The target is the C-terminal domain of a bacterial AMP-binding enzyme. The site considered here combines a helix, the loop and strand that follow it, and several nearby arginines. The binder is a nanobody, numbered sequentially along its chain rather than by an antibody scheme.

Target sequence: MIIRGGENVYCVEVENALFTHPEVTDAAVVGIPDRILGEEVGAVIQVRSQATLSEEALRHYLSERLAAFKVPCRIEMLREPLPRNANGKILKAELKLRFIAADTPSR

Starting nanobody: QVQLQESGGGLVQAGGSLRLSCAASGRTFSLYAMGWFRQAPGKEREFVATIILIDDSTYYTDSVKGRFTISRDNAKNTVYLQMNSLKPDDTAVYYCAAKDPGGPRGIVPDNYAYWGQGTQVTVSS

Folding the sequences together gives this model.
């Protein structure tokens, strides 16, 4: 569960909406630390084809299916498989770190 | 180790109905999902509907919502696709597919391990 500006966002609800997209092979939704909201919604998406699916098109698709505060504001699209442990569970801590590292200012 | 056989295709007038069946045999007791894909001439195979076998959750592509219903027979390893209000755009070869547990959860064809030979559905105007 992600708490975004006092609103509850369940990762599985957002992930299930993503899984219905015909160009999405796999997806994971994580909370990202945010100074104002406490958390914001991030998604890492494995796409099926060459980069014909844009971030904006995917947000539009989700906005037709989810309340606005649940739509990920941070999206990263990959062609490679998402990281999983030996039991097949997605390593969401690694995915969250991708967003945190991108936010860290260089010195 | 899983074989899938579709039946129930045919020629139907626009606005009509068809019911497709997919019988699964072999090592079917551990399957995660079964579903339907379709391929029109000159197009890529596209997702139509899937059912998750543990809880009967169903998912549909937008163009068939409200018209198609996926279901299964608990006593048989059989999944059905009830297709109502058929349109010429529904014309395609319909393939039954099945997914093992684990791995990527998107509805793309690459995530499904087992495939039937397909059954032709033709909707005339």
């Amino acid at each position: 569960m992600i708490i975004r500006g006092g609103e509850n966002v369940y990762c599985v609800e957002v992930e299930n909406a993503l899984f219905t997209h015909p160009e999405v092979t796999d997806a994971a939704v994580v909370g990202i630390p945010d100074r104002i909201l406490g958390e914001e919604v991030g998604a890492v998406i494995q796409v099926r084809s060459q980069a014909t699916l844009s971030e904006e098109a995917l947000r539009h698709y989700l906005s037709e299916r989810l309340a606005a505060f649940k739509v990920p504001c941070r999206i990263e699209m990959l062609r490679e498989p998402l990281p999983r442990n030996a039991n097949g569970k997605i390593l969401k801590a690694e995915l969250k770190l991708r967003f945190i590292a991108a936010d860290t200012p260089s010195r | 180790q899983v074989q899938l056989q579709e039946s129930g295709g045919g020629l139907v007038q626009a606005g009509g109905s068809l019911r497709l069946s997919c019988a699964a045999s072999g090592r079917t007791f551990s399957l995660y999902a079964m579903g339907w894909f379709r391929q029109a001439p000159g197009k890529e195979r596209e997702f139509v509907a899937t059912i998750i076998l543990i809880d009967d959750s169903t998912y549909y592509t937008d163009s068939v919502k409200g018209r198609f219903t996926i279901s299964r027979d608990n006593a048989k390893n059989t999944v059905y696709l009830q297709m109502n209000s058929l349109k010429p755009d529904d014309t395609a070869v319909y393939y039954c597919a099945a997914k093992d547990p684990g791995g990527p959860r998107g509805i793309v064809p690459d995530n499904y391990a087992y495939w039937g030979q397909g059954t032709q559905v033709t909707v005339s105007s």

All structures and effects described here are computed predictions, with no binding measurements behind them.

The starting nanobody engages mostly through CDR3, where residues 103 to 111 meet the target's Phe19, Thr20, Thr25, Asp26, Arg48 and Arg84. In the framework, Glu44 and Asp62 form salt bridges with target Arg48 and Arg65, respectively, while the binder's Lys65 sits near the like charge of that same Arg65. Each variant mutates the incumbent, the best design so far, and is compared with it.

## Variant 1: N111H

With N111H, computed binding goes down sharply. The binder's Asn111 in CDR3 hydrogen-bonds to the backbone of target Thr25, whereas the histidine variant cannot be placed with confidence. A bulky ring may fit poorly so close to the target's backbone. Asn111 stays.

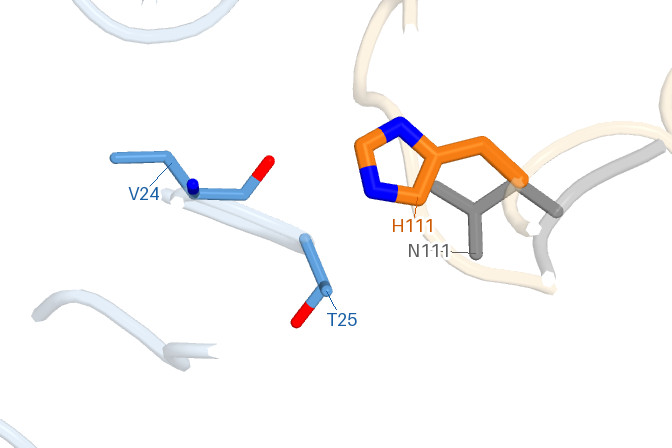
N111H beside target Val24 and Thr25, with the old side chain in gray, the new one in orange and target residues in blue. Only one of the repeated predictions is pictured each time, with dashes for its possible hydrogen bonds; the text counts only contacts that most of the models share.

## Variant 2: P104E

P104E is predicted to impair binding severely. The binder's Pro104 rests against target Thr25 and Asp26, and with glutamate no reliable complex emerges. Losing the proline ring probably loosens CDR3, and a negative charge beside the target's aspartate may add to the cost.

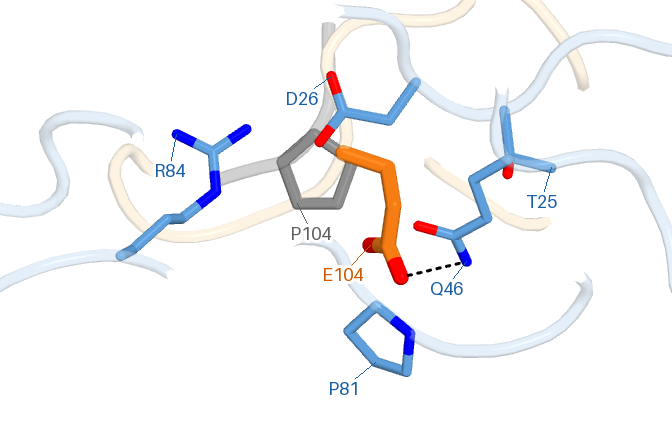
P104E with target Thr25, Asp26, Gln46, Pro81 and Arg84.

## Variant 3: Y59F/P104N

The predicted effect of Y59F/P104N is negative. The binder's Tyr59, in CDR2, only grazes target Asn16 and Thr20, while Pro104 supplies real packing. The variant's pose is uncertain. Removing the proline is again a plausible cause, though the loss of the tyrosine hydroxyl cannot be separated from it.

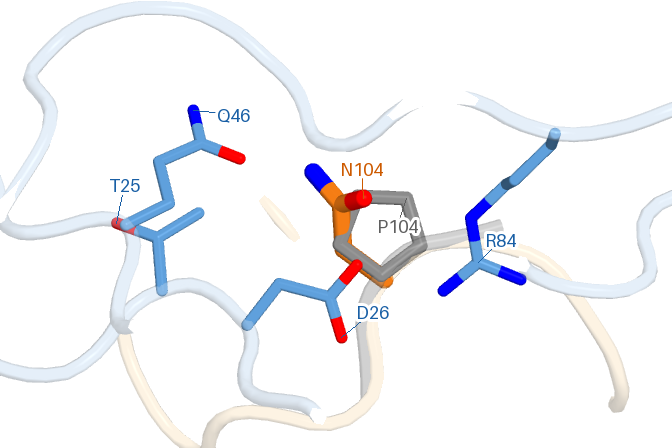
P104N near target Thr25, Asp26, Gln46 and Arg84.

## Variant 4: G106S

G106S sends computed binding far down. The binder's Gly106 makes a backbone-to-backbone hydrogen bond with target Thr25, and serine leaves the docking unresolved. Such a bond brings two main chains close together, so even a small side chain may crowd the contact or disfavor the loop shape it needs.

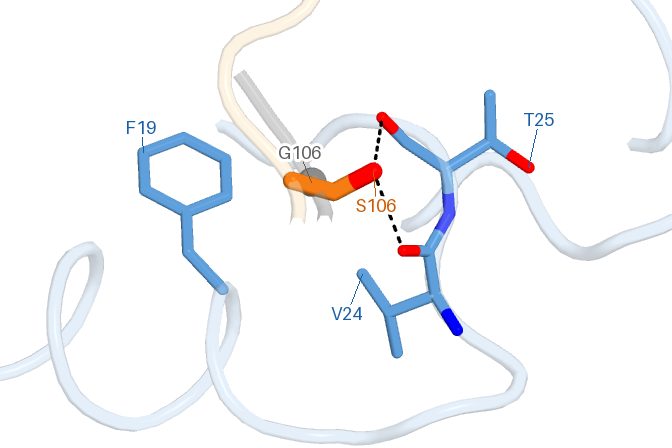
G106S alongside target Phe19, Val24 and Thr25.

## Variant 5: G106Y/I107Q

For G106Y/I107Q, the predicted effect is strongly negative. The binder's Ile107 normally lies against target Thr20 and hydrogen-bonds to Phe19, backbone to backbone. The variant has no dependable pose. Since serine at 106 is already costly, tyrosine could account for this alone, leaving the polar glutamine's effect unknown.

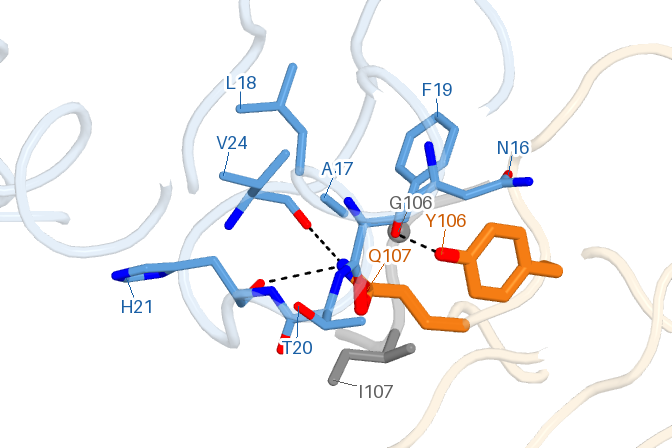
G106Y/I107Q with target Asn16, Ala17, Leu18, Phe19, Thr20, His21 and Val24.

## Variant 6: R105L/V108L

R105L/V108L is predicted to impair binding greatly. The binder's Arg105 leans on target Phe19 and hydrogen-bonds through its backbone to Asp26, while Val108 nestles against target Thr25 and Arg48. The double leucine variant finds no convincing placement. Either the lost reach of arginine or the extra bulk at 108 could be responsible.

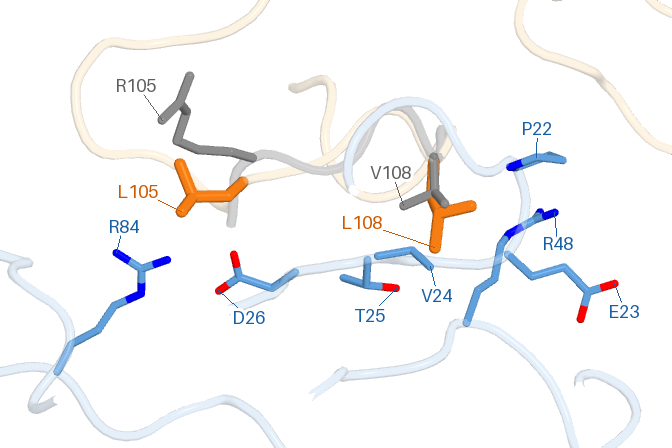
R105L/V108L laid onto the earlier design's pose, with target Pro22, Glu23, Val24, Thr25, Asp26, Arg48 and Arg84.

## Variant 7: G106N

Computed binding drops steeply with G106N. The main-chain bond from binder Gly106 to target Thr25 gives way to an ill-defined complex. Asparagine can often adopt glycine-like backbone angles, so this result suggests that lack of room matters here.

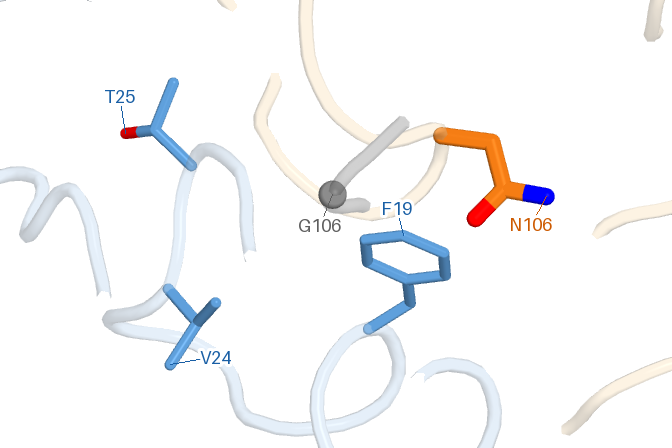
G106N superposed on the earlier design's pose, near target Phe19, Val24 and Thr25.

## Variant 8: P104N/V108I

P104N/V108I has a large negative predicted effect. It alters the two binder residues that pack around target Thr25, and no trustworthy pose remains. The outcome is poorer than when P104N accompanies Y59F, hinting that even one extra carbon at 108 is unwelcome. The starting design remains the incumbent.

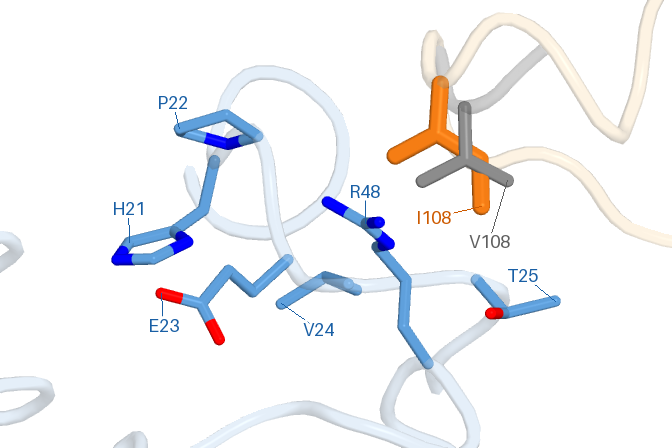
V108I among target His21, Pro22, Glu23, Val24, Thr25 and Arg48.

## Variant 9: D110E

With D110E, computed binding goes up. The binder's Asp110 has no steady contact with the target, but Glu110 packs against target Arg48 and forms a salt bridge with it. The extra methylene apparently brings the same charge within reach. Framework Glu44 gives up its own bridge to that arginine, yet the exchange is favorable. This variant becomes the incumbent.

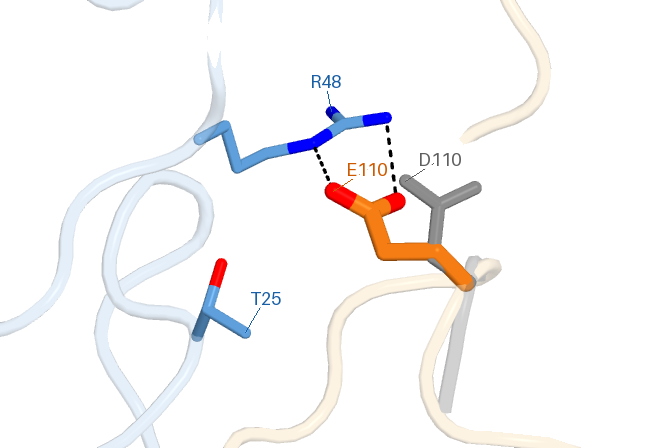
D110E with target Thr25 and Arg48.

## Variant 10: V108P/P109E

V108P/P109E leaves computed binding about level. The binder's Pro108 keeps valine's contacts with target Thr25 and Arg48 and adds Val24, while Ile107 gains packing against target His21 and Pro22. Binder residue 109 only brushes the target's Arg48, whether proline or glutamate. The added contacts bring no net gain, and neither mutation is kept.

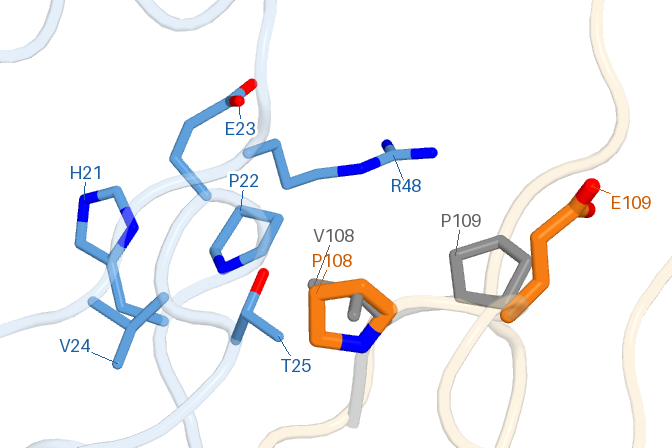
V108P/P109E near target His21, Pro22, Glu23, Val24, Thr25 and Arg48.

## Variant 11: I54S/V108P

I54S/V108P is predicted to improve binding. Binder position 54, in CDR2, makes no lasting target contact before or after. Pro108 again adds target Val24, and the binder's Ile107 settles against target His21 and Pro22 while losing its backbone bond to Phe19. Framework Lys65 also no longer sits near target Arg65.

The compact proline may set the loop into a better packing shape, although a contribution from serine cannot be excluded. Both mutations join the incumbent.

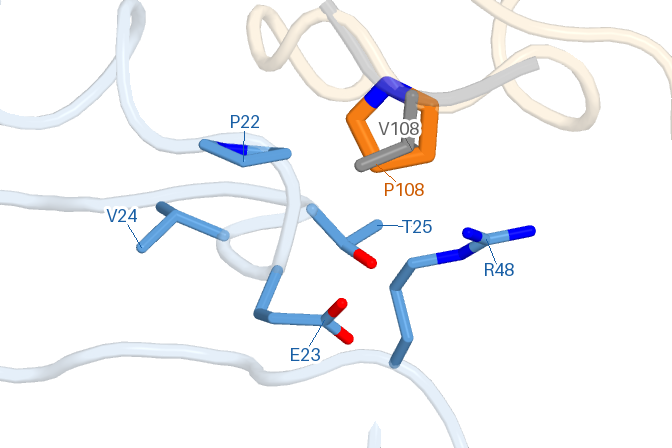
V108P against target Pro22, Glu23, Val24, Thr25 and Arg48.

## Variant 12: G102N

The predicted effect of G102N is neutral. The binder's Gly102 skims target Arg84 and Gly88, and asparagine packs against the latter. This edge of the interface seems to have room for a side chain without rewarding it, so Gly102 is retained.

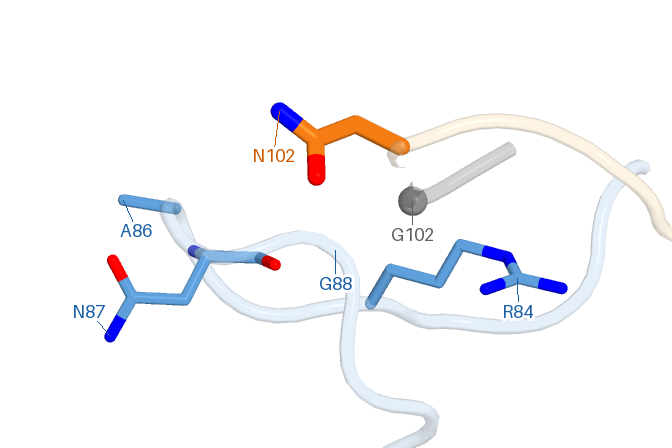
G102N beside target Arg84, Ala86, Asn87 and Gly88.

## Variant 13: G106R

G106R is predicted to impair binding drastically. In place of binder Gly106's backbone pairing with target Thr25, there is no well-defined complex. Although the target's Asp26 offers an opposite charge nearby, arginine presumably meets the same shortage of space as serine and asparagine.

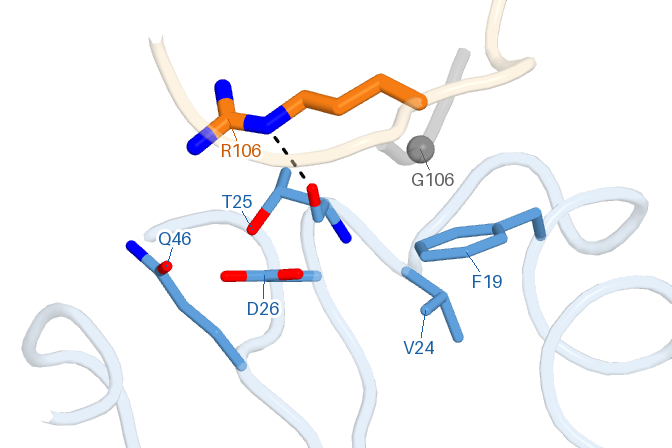
G106R with target Phe19, Val24, Thr25, Asp26 and Gln46.

## Variant 14: G102N/P109E

Computed binding goes down with G102N/P109E. The binder's Asn102 again touches target Gly88, and Glu109, like the proline before it, hardly reaches target Arg48. Because G102N alone is neutral, P109E is the likelier cause. The contacts do not explain the loss, but Pro109 may help hold the loop's shape.

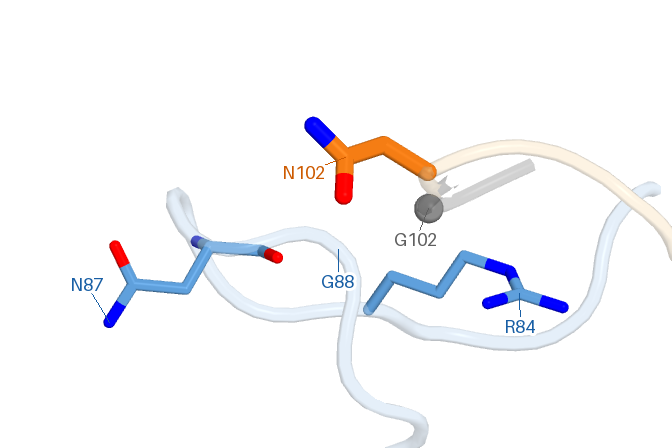
G102N near target Arg84, Asn87 and Gly88.

## Variant 15: G106L/P108D

The predicted effect of G106L/P108D is heavily negative, and the binding mode becomes uncertain. Leucine adds bulk where binder Gly106 meets target Thr25, and aspartate replaces the ring that packs against target Val24, Thr25 and Arg48. The glycine substitution could suffice, so little can be concluded about aspartate.

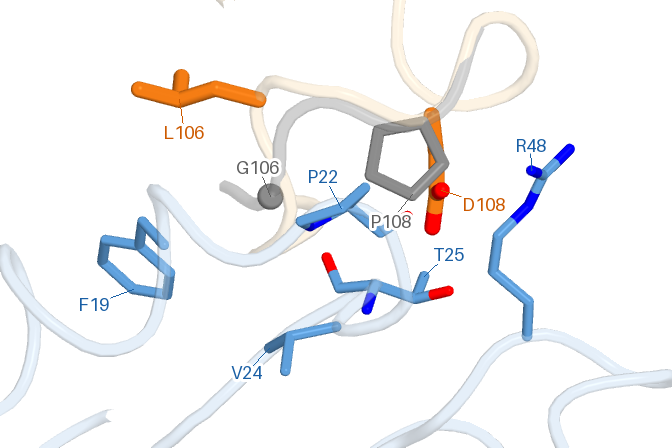
G106L/P108D overlaid on the earlier design's pose, with target Phe19, Pro22, Val24, Thr25 and Arg48.

## Variant 16: G103A/N111T

G103A/N111T raises computed binding. The binder's Gly103 had a backbone hydrogen bond to target Arg84, and Asn111 had one to the backbone of target Thr25. Ala103 and Thr111 lose both, touching those partners only lightly, so these contacts do not explain the gain. Alanine and threonine may restrict the loop usefully, but neither is tested alone.

The bond from 111 is evidently dispensable here, which fits the idea that histidine's difficulty is its bulk. Both mutations are carried forward.

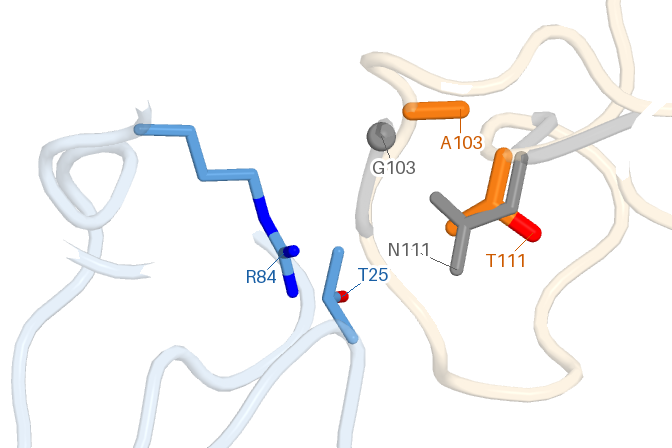
G103A/N111T with target Thr25 and Arg84.

## Variant 17: R105K/P108Y

With R105K/P108Y, computed binding falls a long way. In the incumbent, binder Arg105 retains its contacts with target Phe19 and Asp26, packs against Arg84 despite their like charges, and hydrogen-bonds to the backbone of Gly88. The variant yields no credible pose. Lysine keeps the charge but lacks the flat guanidinium group, and tyrosine may be too large for Pro108's place by target Val24 and Thr25. Their shares cannot be separated.

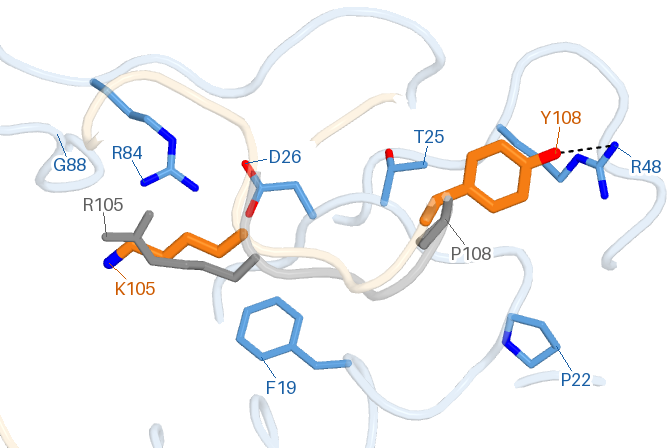
R105K/P108Y amid target Phe19, Pro22, Thr25, Asp26, Arg48, Arg84 and Gly88.

## Variant 18: E110D

E110D is predicted to impair binding. Shortening the binder's Glu110 removes the salt bridge with target Arg48 and leaves no persistent contact. This reversal supports the earlier inference that the acid needs glutamate's length, and Glu110 stays.

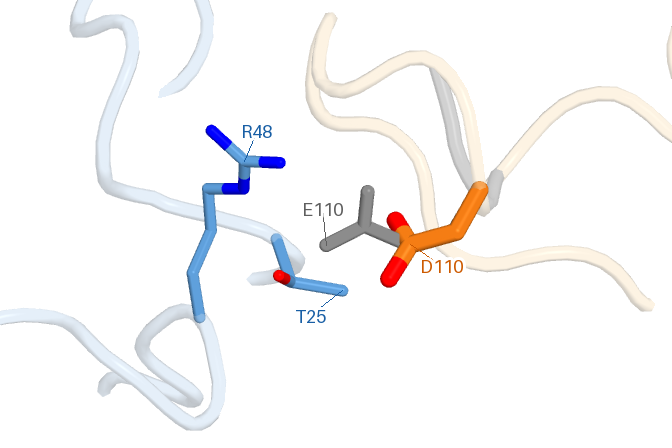
E110D next to target Thr25 and Arg48.

## Variant 19: R105N/P109K

R105N/P109K has a negative predicted effect. The binder's Asn105 preserves the contacts with target Phe19 and Asp26 but loses those with Arg84 and Gly88. Lys109 places a positive charge near target Arg48, which its proline predecessor scarcely touched, and framework Glu44 regains its bridge to that arginine. Shorter reach, repulsion and a looser loop may all contribute. The incumbent stands.

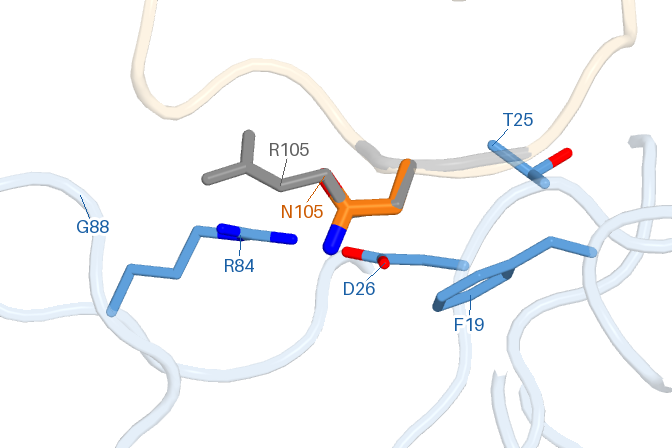
R105N with target Phe19, Thr25, Asp26, Arg84 and Gly88.

## The resulting nanobody

The best design overall is variant 16, carrying I54S/G103A/V108P/D110E/N111T. Its computed binding is far above that of the starting nanobody, and its interface is predicted with confidence.

Final sequence: QVQLQESGGGLVQAGGSLRLSCAASGRTFSLYAMGWFRQAPGKEREFVATIILSDDSTYYTDSVKGRFTISRDNAKNTVYLQMNSLKPDDTAVYYCAAKDPGAPRGIPPETYAYWGQGTQVTVSS

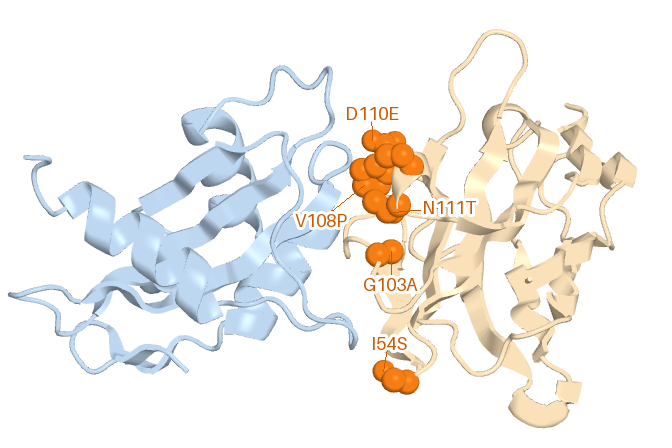
The final complex, with the target in pale blue, the binder in pale orange and side chains that differ from the start as orange spheres.

## What this target wants from a binder

The predictions favor a compact CDR3 fitted around target Thr25, with binder positions 104 to 108 and 110 carrying the interface. Position 106 calls for glycine, whose backbone pairs with that threonine. On one side, Pro104 packs against target Thr25 and Asp26, and the long Arg105 spans target Phe19, Arg84 and Gly88. On the other, nonpolar Ile107 covers target His21 and Pro22, and Pro108 fits against target Val24, Thr25 and Arg48. Position 110 needs an acid long enough to reach that arginine.

The predictions argue against any side chain at 106, glutamate at 104, aspartate at 110 and histidine at 111. With less certainty, because the evidence comes from paired mutations, they also disfavor larger residues at 108, replacing Arg105, and trading Pro109 for either charge. Throughout, preserving the loop's close fit appears to matter more than adding contacts.